Student: The target is an ABM domain-containing protein from Sordariales, possibly just one domain of it: MTLPFLVFLYPKPEKLARAEELAQIISDYVKANEPGVLQYQWFRVADDPDGPAIAVKETYADQASLDAHKETPKFAWLVKISQEEDIFRAPLKVLPIDFITGFDRR

The starting binder is a nanobody, numbered sequentially along its chain: QVQLVESGGGLVQAGGSLRLSCAASGATSNILRITWFRQAPGKEREFVAAVDPVFDSTTYLPSVKGRFTISRDNAKNTVYLQMSSLKPEDTAVYYCGGLVVTNPRTGDFETYWGQGTQVTVSS

The predicted pose of the binder on its target:
């Protein structure tokens, strides 16, 4: 059973460009190395009155794929470098989600 | 320049216990993870145990799960492997592998190996 999430990140305004650079680095790694990550999309939240925010839509094939993602060296690095560079102004929000309705017109 | 030194190996009877240490020195701020591996004669090096640096959760080779415990002391830059209920098939050279960031801006990595410590479990 797939595991979909919405994740919200809250970079400091002066760190937004760096946060987006980190997003690109981790997205490229996940695409190349983690076939169990079925969806991994990063969005800049437009016009948030509380400051810049990033939304991430993530879908894992199963629990093992989620666990493996969190065990990768690139993920470990991402956590460490985000702390060392003081990227975020607030804790992330990690929301498991369930599908209600919708479509993708492709 | 990261250096890893394993210690605590030795000869022990089946059913016994040992505690291995992996002490890191040098540019230790670049270490993301220290993982235990082992290599028996004529076999490839195999993963034994790791601790997730983000959530402090642990992963074990199935054959050692419940018998081995990995832990870390970040103040001492040391990772431990507590081995109990040892079996002759646990006989191997135990290595710690350090995953080290070579470019902190882009997250490039290399693995550094210690010299290994011999564990011999007699029947």
């Amino acid at each position: 059973m797939t595991l979909p999430f919405l994740v919200f990140l809250y970079p400091k305004p002066e760190k937004l460009a760096r946060a987006e650079e980190l997003a690109q680095i981790i997205s490229d790694y996940v695409k190349a190395n983690e076939p169990g990550v079925l969806q991994y999309q990063w969005f800049r939240v437009a016009d948030d009155p509380d400051g810049p925010a990033i939304a991430v839509k993530e879908t894992y094939a199963d629990q093992a794929s989620l666990d493996a993602h969190k065990e990768t060296p690139k993920f470990a690095w991402l956590v460490k470098i985000s702390q060392e560079e003081d990227i975020f102004r607030a804790p992330l929000k990690v929301l498991p989600i369930d599908f209600i309705t919708g479509f993708d017109r492709r | 320049q990261v250096q890893l030194v394993e210690s605590g190996g030795g000869l022990v009877q089946a059913g016994g216990s040992l505690r291995l240490s992996c002490a890191a020195s040098g540019a230790t701020s670049n270490i993301l993870r220290i993982t235990w591996f082992r290599q028996a004669p004529g076999k490839e090096r195999e993963f034994v145990a790791a601790v997730d640096p983000v959530f402090d959760s642990t992963t074990y080779l199935p054959s050692v799960k419940g018998r081995f415990t990995i832990s870390r002391d970040n103040a001492k830059n040391t990772v431990y492997l507590q081995m109990s209920s040892l079996k002759p098939e646990d006989t191997a050279v135990y290595y710690c592998g350090g995953l080290v960031v070579t470019n902190p801006r882009t997250g490039d990595f290399e693995t550094y190996w210690g010299q290994g410590t011999q564990v011999t479990v007699s029947s």

Where do they meet?

Tutor: On a helical face of the target. The binder's CDR1 and CDR2 lie against the stretch from Glu71 to Lys80, while CDR3 touches Pro73, Lys74 and Trp77 and reaches across to Arg18 and Glu21. All structures and effects on binding here are computed, not measured. Each variant is compared with the template, the best design so far.

Student: What does Pro104Tyr do in CDR3?

Tutor: It comes out behind in the prediction. The binder's Pro104 makes a backbone hydrogen bond to target Trp77, but with tyrosine there is no reliable pose to inspect. The large ring may not fit.

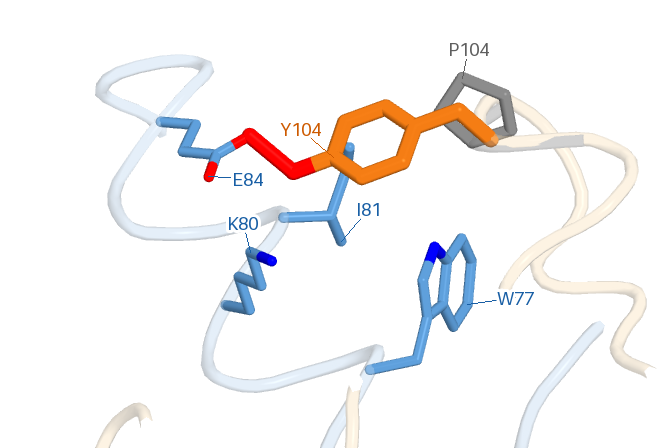
Pro104Tyr near target Trp77, Lys80, Ile81 and Glu84, with the old side chain gray, the new one orange and target residues blue. Each close-up shows one of several predicted models, with close polar atoms joined by dashes; a bond that most other predictions lack is treated as absent in the text.

Student: And Phe109Met, in the same loop?

Tutor: That comes out ahead and becomes the template. Phenylalanine rests on target Pro73 and Lys74, whereas methionine touches Pro73 and Trp77, perhaps because its flexible chain can settle between them. The binder's Val54 also gains target Lys80, and its Pro104 switches backbone partner from Trp77 to Arg18.

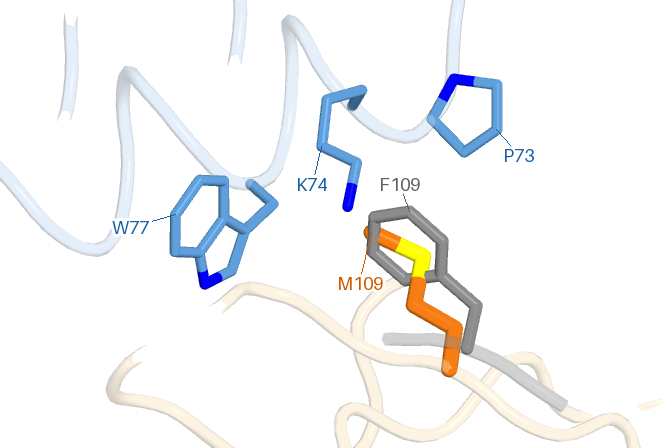
Phe109Met beside target Pro73, Lys74 and Trp77.

Student: What about Val101Ile with Arg105Pro, both in CDR3?

Tutor: The prediction puts the pair behind. Isoleucine keeps valine's contact with target Trp77 and adds Lys80. Proline keeps the backbone bond to target Arg18 but gives up arginine's salt bridge to Glu21. The binder's Leu32 and Val54 lose contacts too, and neither mutation can be singled out.

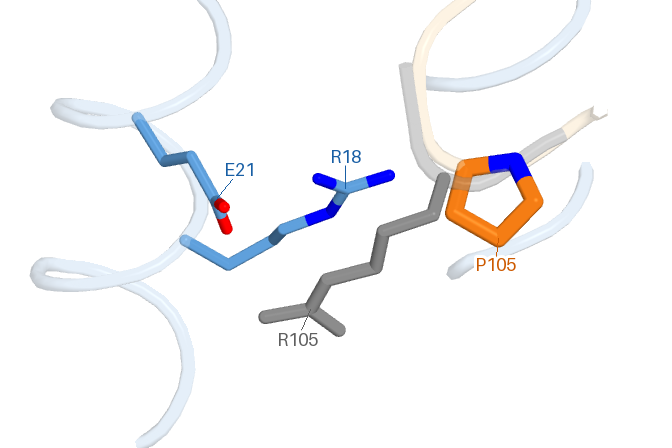
Arg105Pro with target Arg18 and Glu21.

Student: How does Arg33Phe fare in CDR1?

Tutor: It falls behind. Arginine donates a hydrogen bond to the backbone of target Glu71. Phenylalanine leans on target Ala76 instead, and that small nonpolar contact apparently does not replace the polar one.

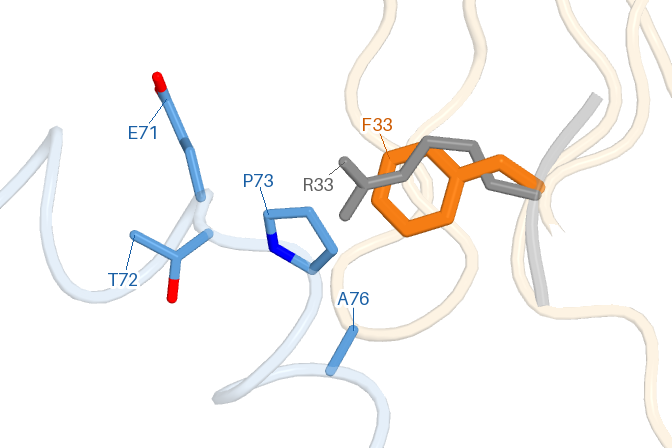
Arg33Phe near target Glu71, Thr72, Pro73 and Ala76.

Student: And its neighbor, with Leu32Val?

Tutor: Far behind in the prediction. Leucine nestles against target Pro73, Ala76 and Trp77, and the valine variant cannot be placed with confidence. Being shorter and branched nearer the backbone, valine probably fails to fill that hydrophobic patch.

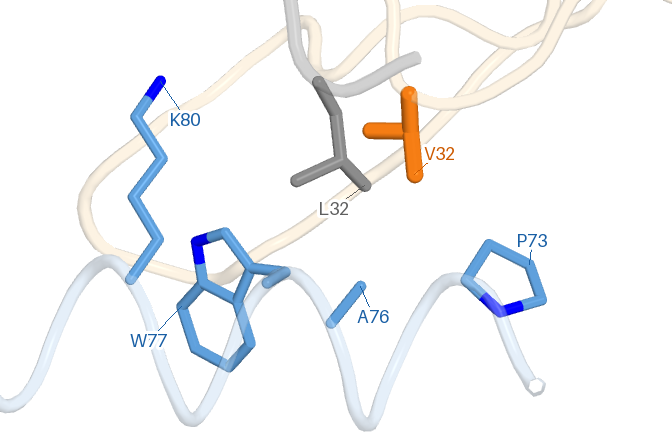
Leu32Val among target Pro73, Ala76, Trp77 and Lys80.

Student: What happens with Asp52Ser in CDR2 plus Pro104Asn?

Tutor: Together they come out ahead, and both enter the template. Asp52 only grazes target Ala76, and serine has no lasting contact. Asn104 keeps the backbone bond to target Arg18 and adds contact with Ile81, although the binder's Leu32 loses Pro73 and Ala76. Reaching Ile81 may help, but so might removing the charge at 52, so the credit stays with the pair.

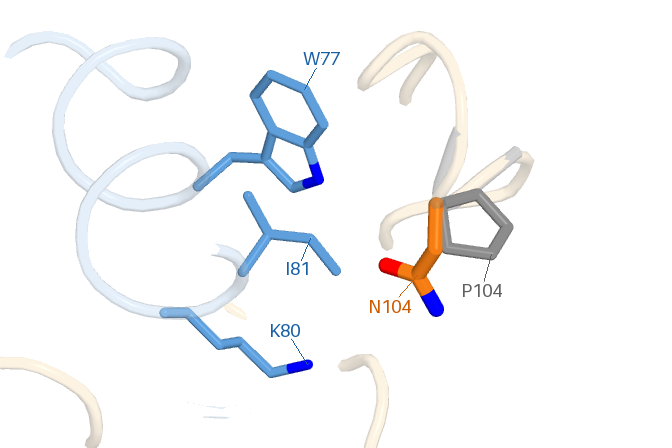
Pro104Asn beside target Trp77, Lys80 and Ile81.

Student: Then what of Asn104Phe?

Tutor: It lands far behind. Asparagine contacts target Arg18 and Ile81, while phenylalanine leaves the binding pose uncertain. Tyrosine did likewise, suggesting little room here for an aromatic ring.

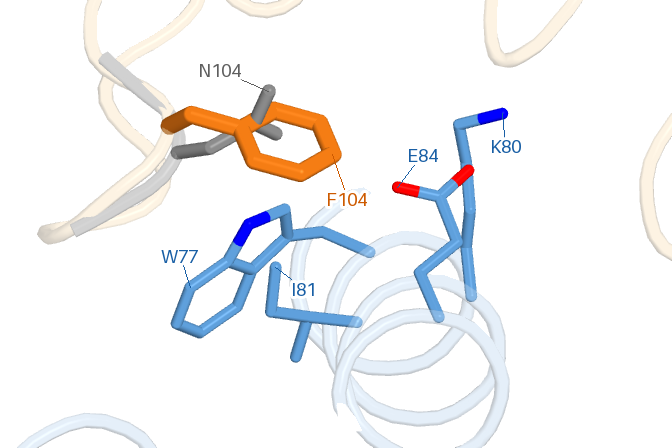
Asn104Phe near target Trp77, Lys80, Ile81 and Glu84.

Student: And Arg105Phe?

Tutor: The prediction places it far behind. Phenylalanine still touches target Arg18 and keeps the backbone bond to it, but cannot form the salt bridge with Glu21. That attraction seems to outweigh the drawback of holding a positive charge near Arg18.

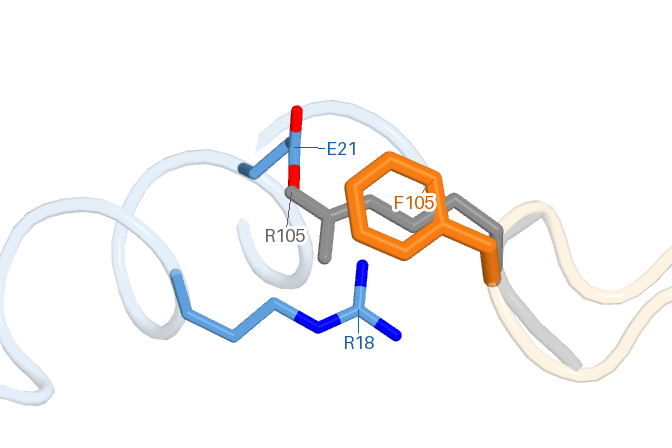
Arg105Phe facing target Arg18 and Glu21.

Student: What does Val54Glu do in CDR2?

Tutor: It comes out behind. Valine sits against target Val79 and Lys80, whereas glutamate only brushes Lys80, with no salt bridge. The binder's Phe55 also loses target Phe75, though its Arg33 gains a backbone partner in Glu71. This spot appears to favor nonpolar contact despite the nearby lysine.

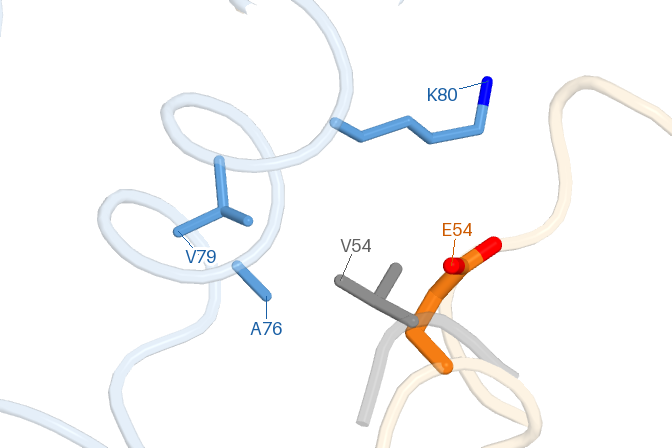
Val54Glu near target Ala76, Val79 and Lys80.

Student: How about Val101Leu?

Tutor: That variant trails far behind. Leucine keeps target Trp77 and adds Lys80, but the binder's Ser29 loses its backbone bond to Lys80, and its Val54 slips from Val79 and Lys80 to Ala76. New contacts from binder Leu32 and Asn104 do not make up for it. The longer side chain may nudge the other loops out of place.

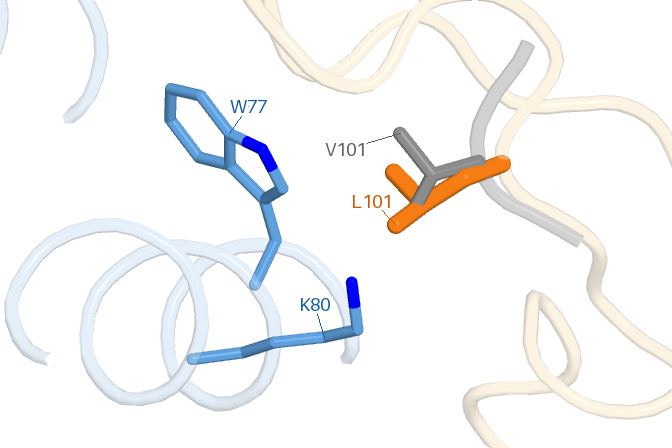
Val101Leu against target Trp77 and Lys80.

Student: And Val54Ile with Gly107Phe in CDR3?

Tutor: They come out far behind, with no dependable pose. In the template, Val54 contacts target Val79 and Lys80, and Gly107 makes a backbone hydrogen bond to target Lys74. Both mutations add bulk, and either could be responsible.

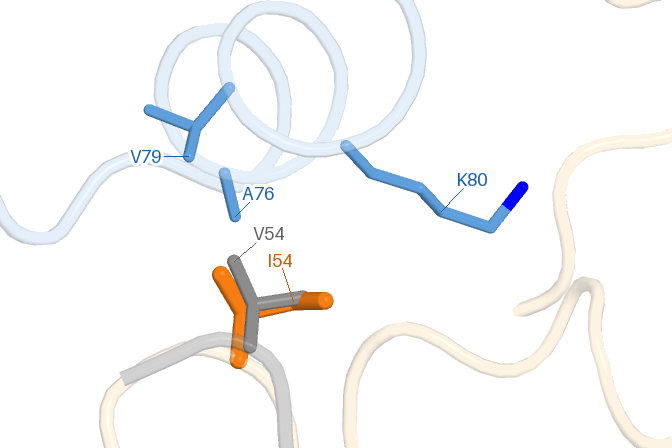
Val54Ile near target Ala76, Val79 and Lys80.

Student: What about Ser29Gln in CDR1 with Arg105Tyr?

Tutor: This pair is behind in the prediction. Glutamine preserves serine's backbone bond to target Lys80. Tyrosine keeps the contacts with target Arg18, and touches and hydrogen-bonds Glu21. A neutral hydrogen bond may be a poor substitute for the salt bridge, though the glutamine could contribute too.

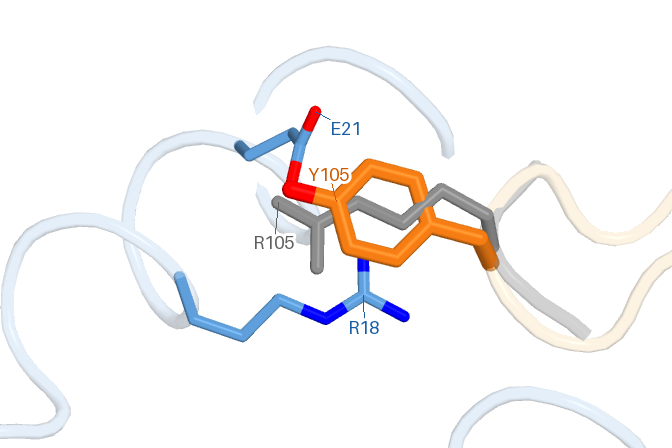
Arg105Tyr with target Arg18 and Glu21.

Student: And Asn104Gly?

Tutor: It drops far behind. Glycine makes a backbone bond to target Trp77, but asparagine's bond to Arg18 and contact with Ile81 are gone. The loop may also become too flexible. Considering the aromatic variants as well, a compact side chain seems to suit this position.

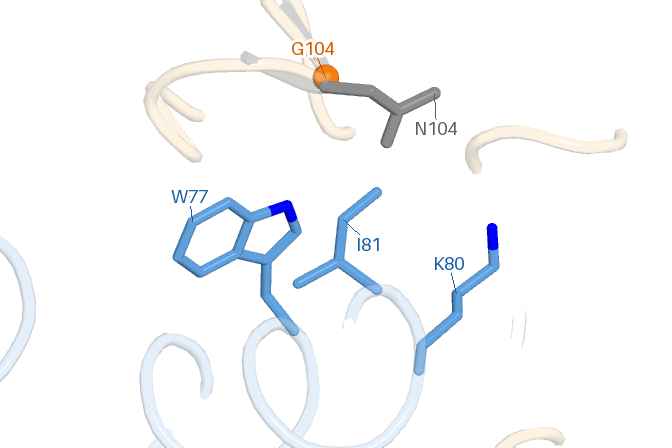
Asn104Gly beside target Trp77, Lys80 and Ile81.

Student: What does Met109Trp do?

Tutor: It comes out ahead and is carried into the template. Methionine here touches target Pro73, Lys74 and Trp77; tryptophan keeps the first two and trades Trp77 for target Tyr29. The binder's Leu32 regains Pro73 and Ala76, and its Thr106 gains a backbone bond to Lys74. Since phenylalanine trailed methionine, the advantage may lie in tryptophan's reach rather than aromaticity alone.

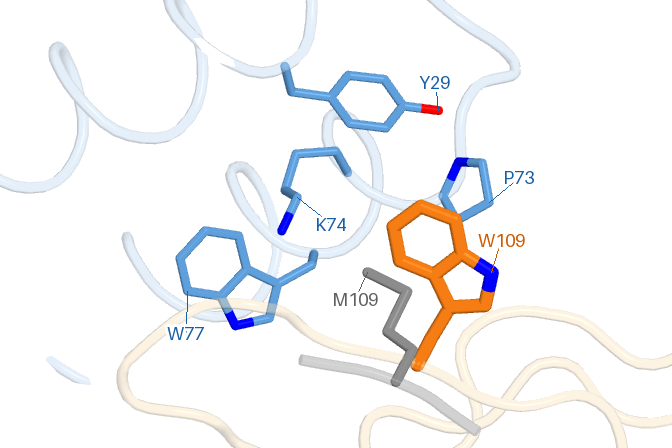
Met109Trp among target Tyr29, Pro73, Lys74 and Trp77.

Student: How does Arg105Phe fare on this template?

Tutor: Far behind once more. The ring lies against both target Arg18 and Glu21, and the backbone bond to Arg18 survives, but the salt bridge is lost. Touching the glutamate is apparently no match for pairing with its charge.

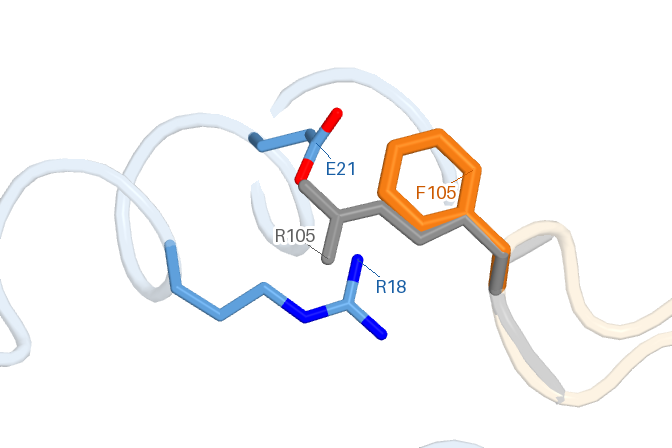
Arg105Phe alongside target Arg18 and Glu21.

Student: And Gly107Lys?

Tutor: The prediction leaves it far behind. Glycine's backbone bonds to target Lys74, and with lysine no trustworthy pose emerges. A side chain may crowd this close approach or distort the loop, and this one also brings positive charge near Lys74.

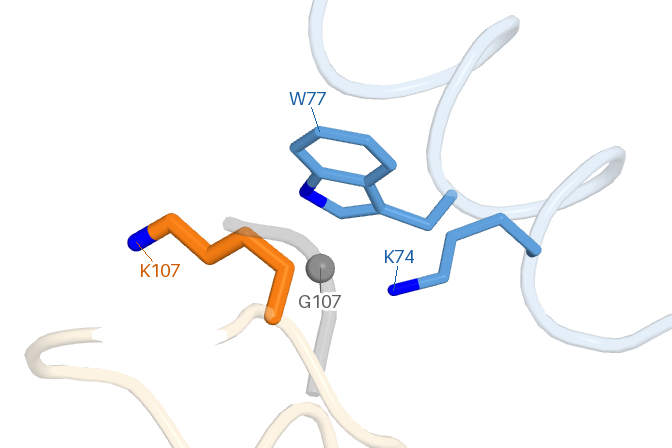
Gly107Lys laid onto the earlier design's pose, near target Lys74 and Trp77.

Student: What about Thr58Lys in CDR2 with Arg105Ser?

Tutor: They come out behind. Neither threonine nor lysine at 58 holds a steady contact with the target. Serine keeps the backbone bond to target Arg18 but loses the salt bridge to Glu21. That fits the other replacements at 105, although Lys58 could have an indirect effect.

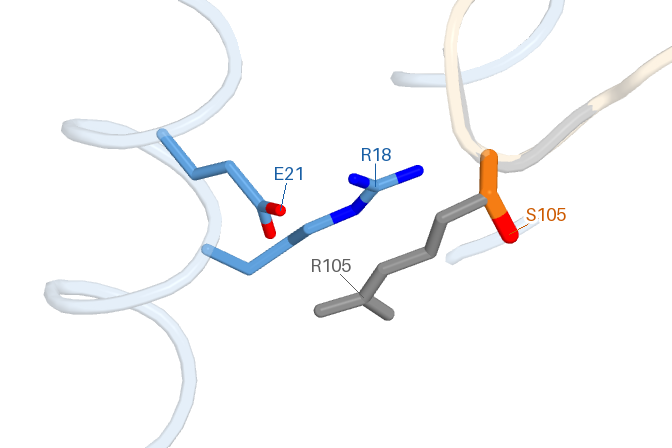
Arg105Ser near target Arg18 and Glu21.

Student: And Gly107Leu with Asp108Leu?

Tutor: The pair ends up far behind, with its placement unresolved. In the template both positions hold target Lys74, Gly107 through its backbone and Asp108 through a salt bridge. Leucine removes that negative charge and may crowd the glycine's place; the two effects cannot be separated.

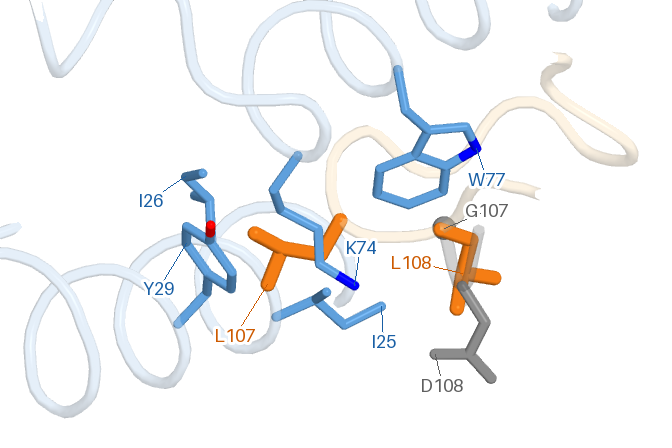
Gly107Leu and Asp108Leu laid onto the earlier design's pose, near target Ile25, Ile26, Tyr29, Lys74 and Trp77.

Student: What does Ser29His do?

Tutor: It comes out about level, so the template keeps serine. Ser29 here only skims target Lys80, while histidine shows a backbone bond to it. That bond does not require a particular side chain, and it brings no clear predicted gain.

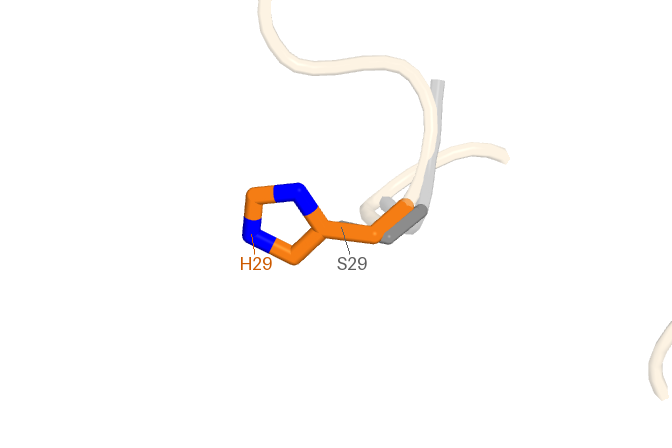
Ser29His, with no target residue close enough to be drawn.

Student: Which design is best overall?

Tutor: The one carrying Asp52Ser, Pro104Asn and Phe109Trp, the last reached by way of methionine. It comes out far ahead of the start, with a confidently predicted interface: QVQLVESGGGLVQAGGSLRLSCAASGATSNILRITWFRQAPGKEREFVAAVSPVFDSTTYLPSVKGRFTISRDNAKNTVYLQMSSLKPEDTAVYYCGGLVVTNNRTGDWETYWGQGTQVTVSS

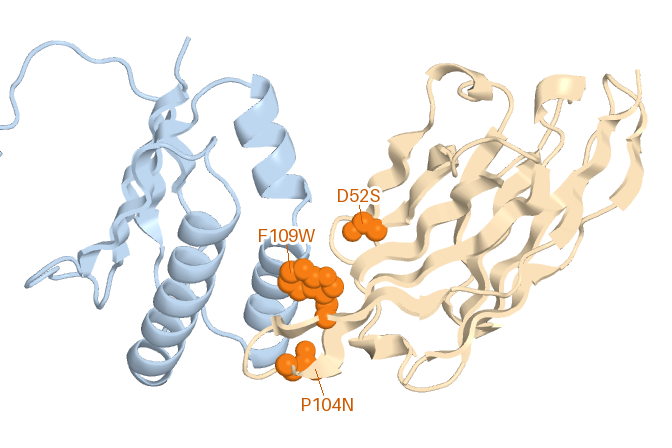
The whole final complex, with the target pale blue, the binder pale orange and side chains that differ from the start as orange spheres.

Student: So what does this target want from a binder?

Tutor: The predictions favor closely fitted nonpolar side chains along the target's Pro73 to Lys80 stretch. In the binder, that means leucine at 32, valine at 54 and 101, and tryptophan at 109 extending to target Tyr29. Binder Phe55 and Leu99 add to this surface, though neither is varied.

Polar anchors surround it: binder Arg105 pairs with target Glu21, binder Arg33 bonds to the backbone of target Glu71, and binder Thr106, Gly107 and Asp108 hold target Lys74. Position 104 favors a compact residue touching target Ile81, with asparagine and Ser52 supported only as a pair over the original residues.

The predictions argue against shortening binder Leu32, enlarging Val101 or Gly107, putting a negative charge at 54, placing glycine or an aromatic ring at 104, and giving up either arginine anchor. Added contacts tend not to help when they cost a salt bridge or displace a neighboring loop.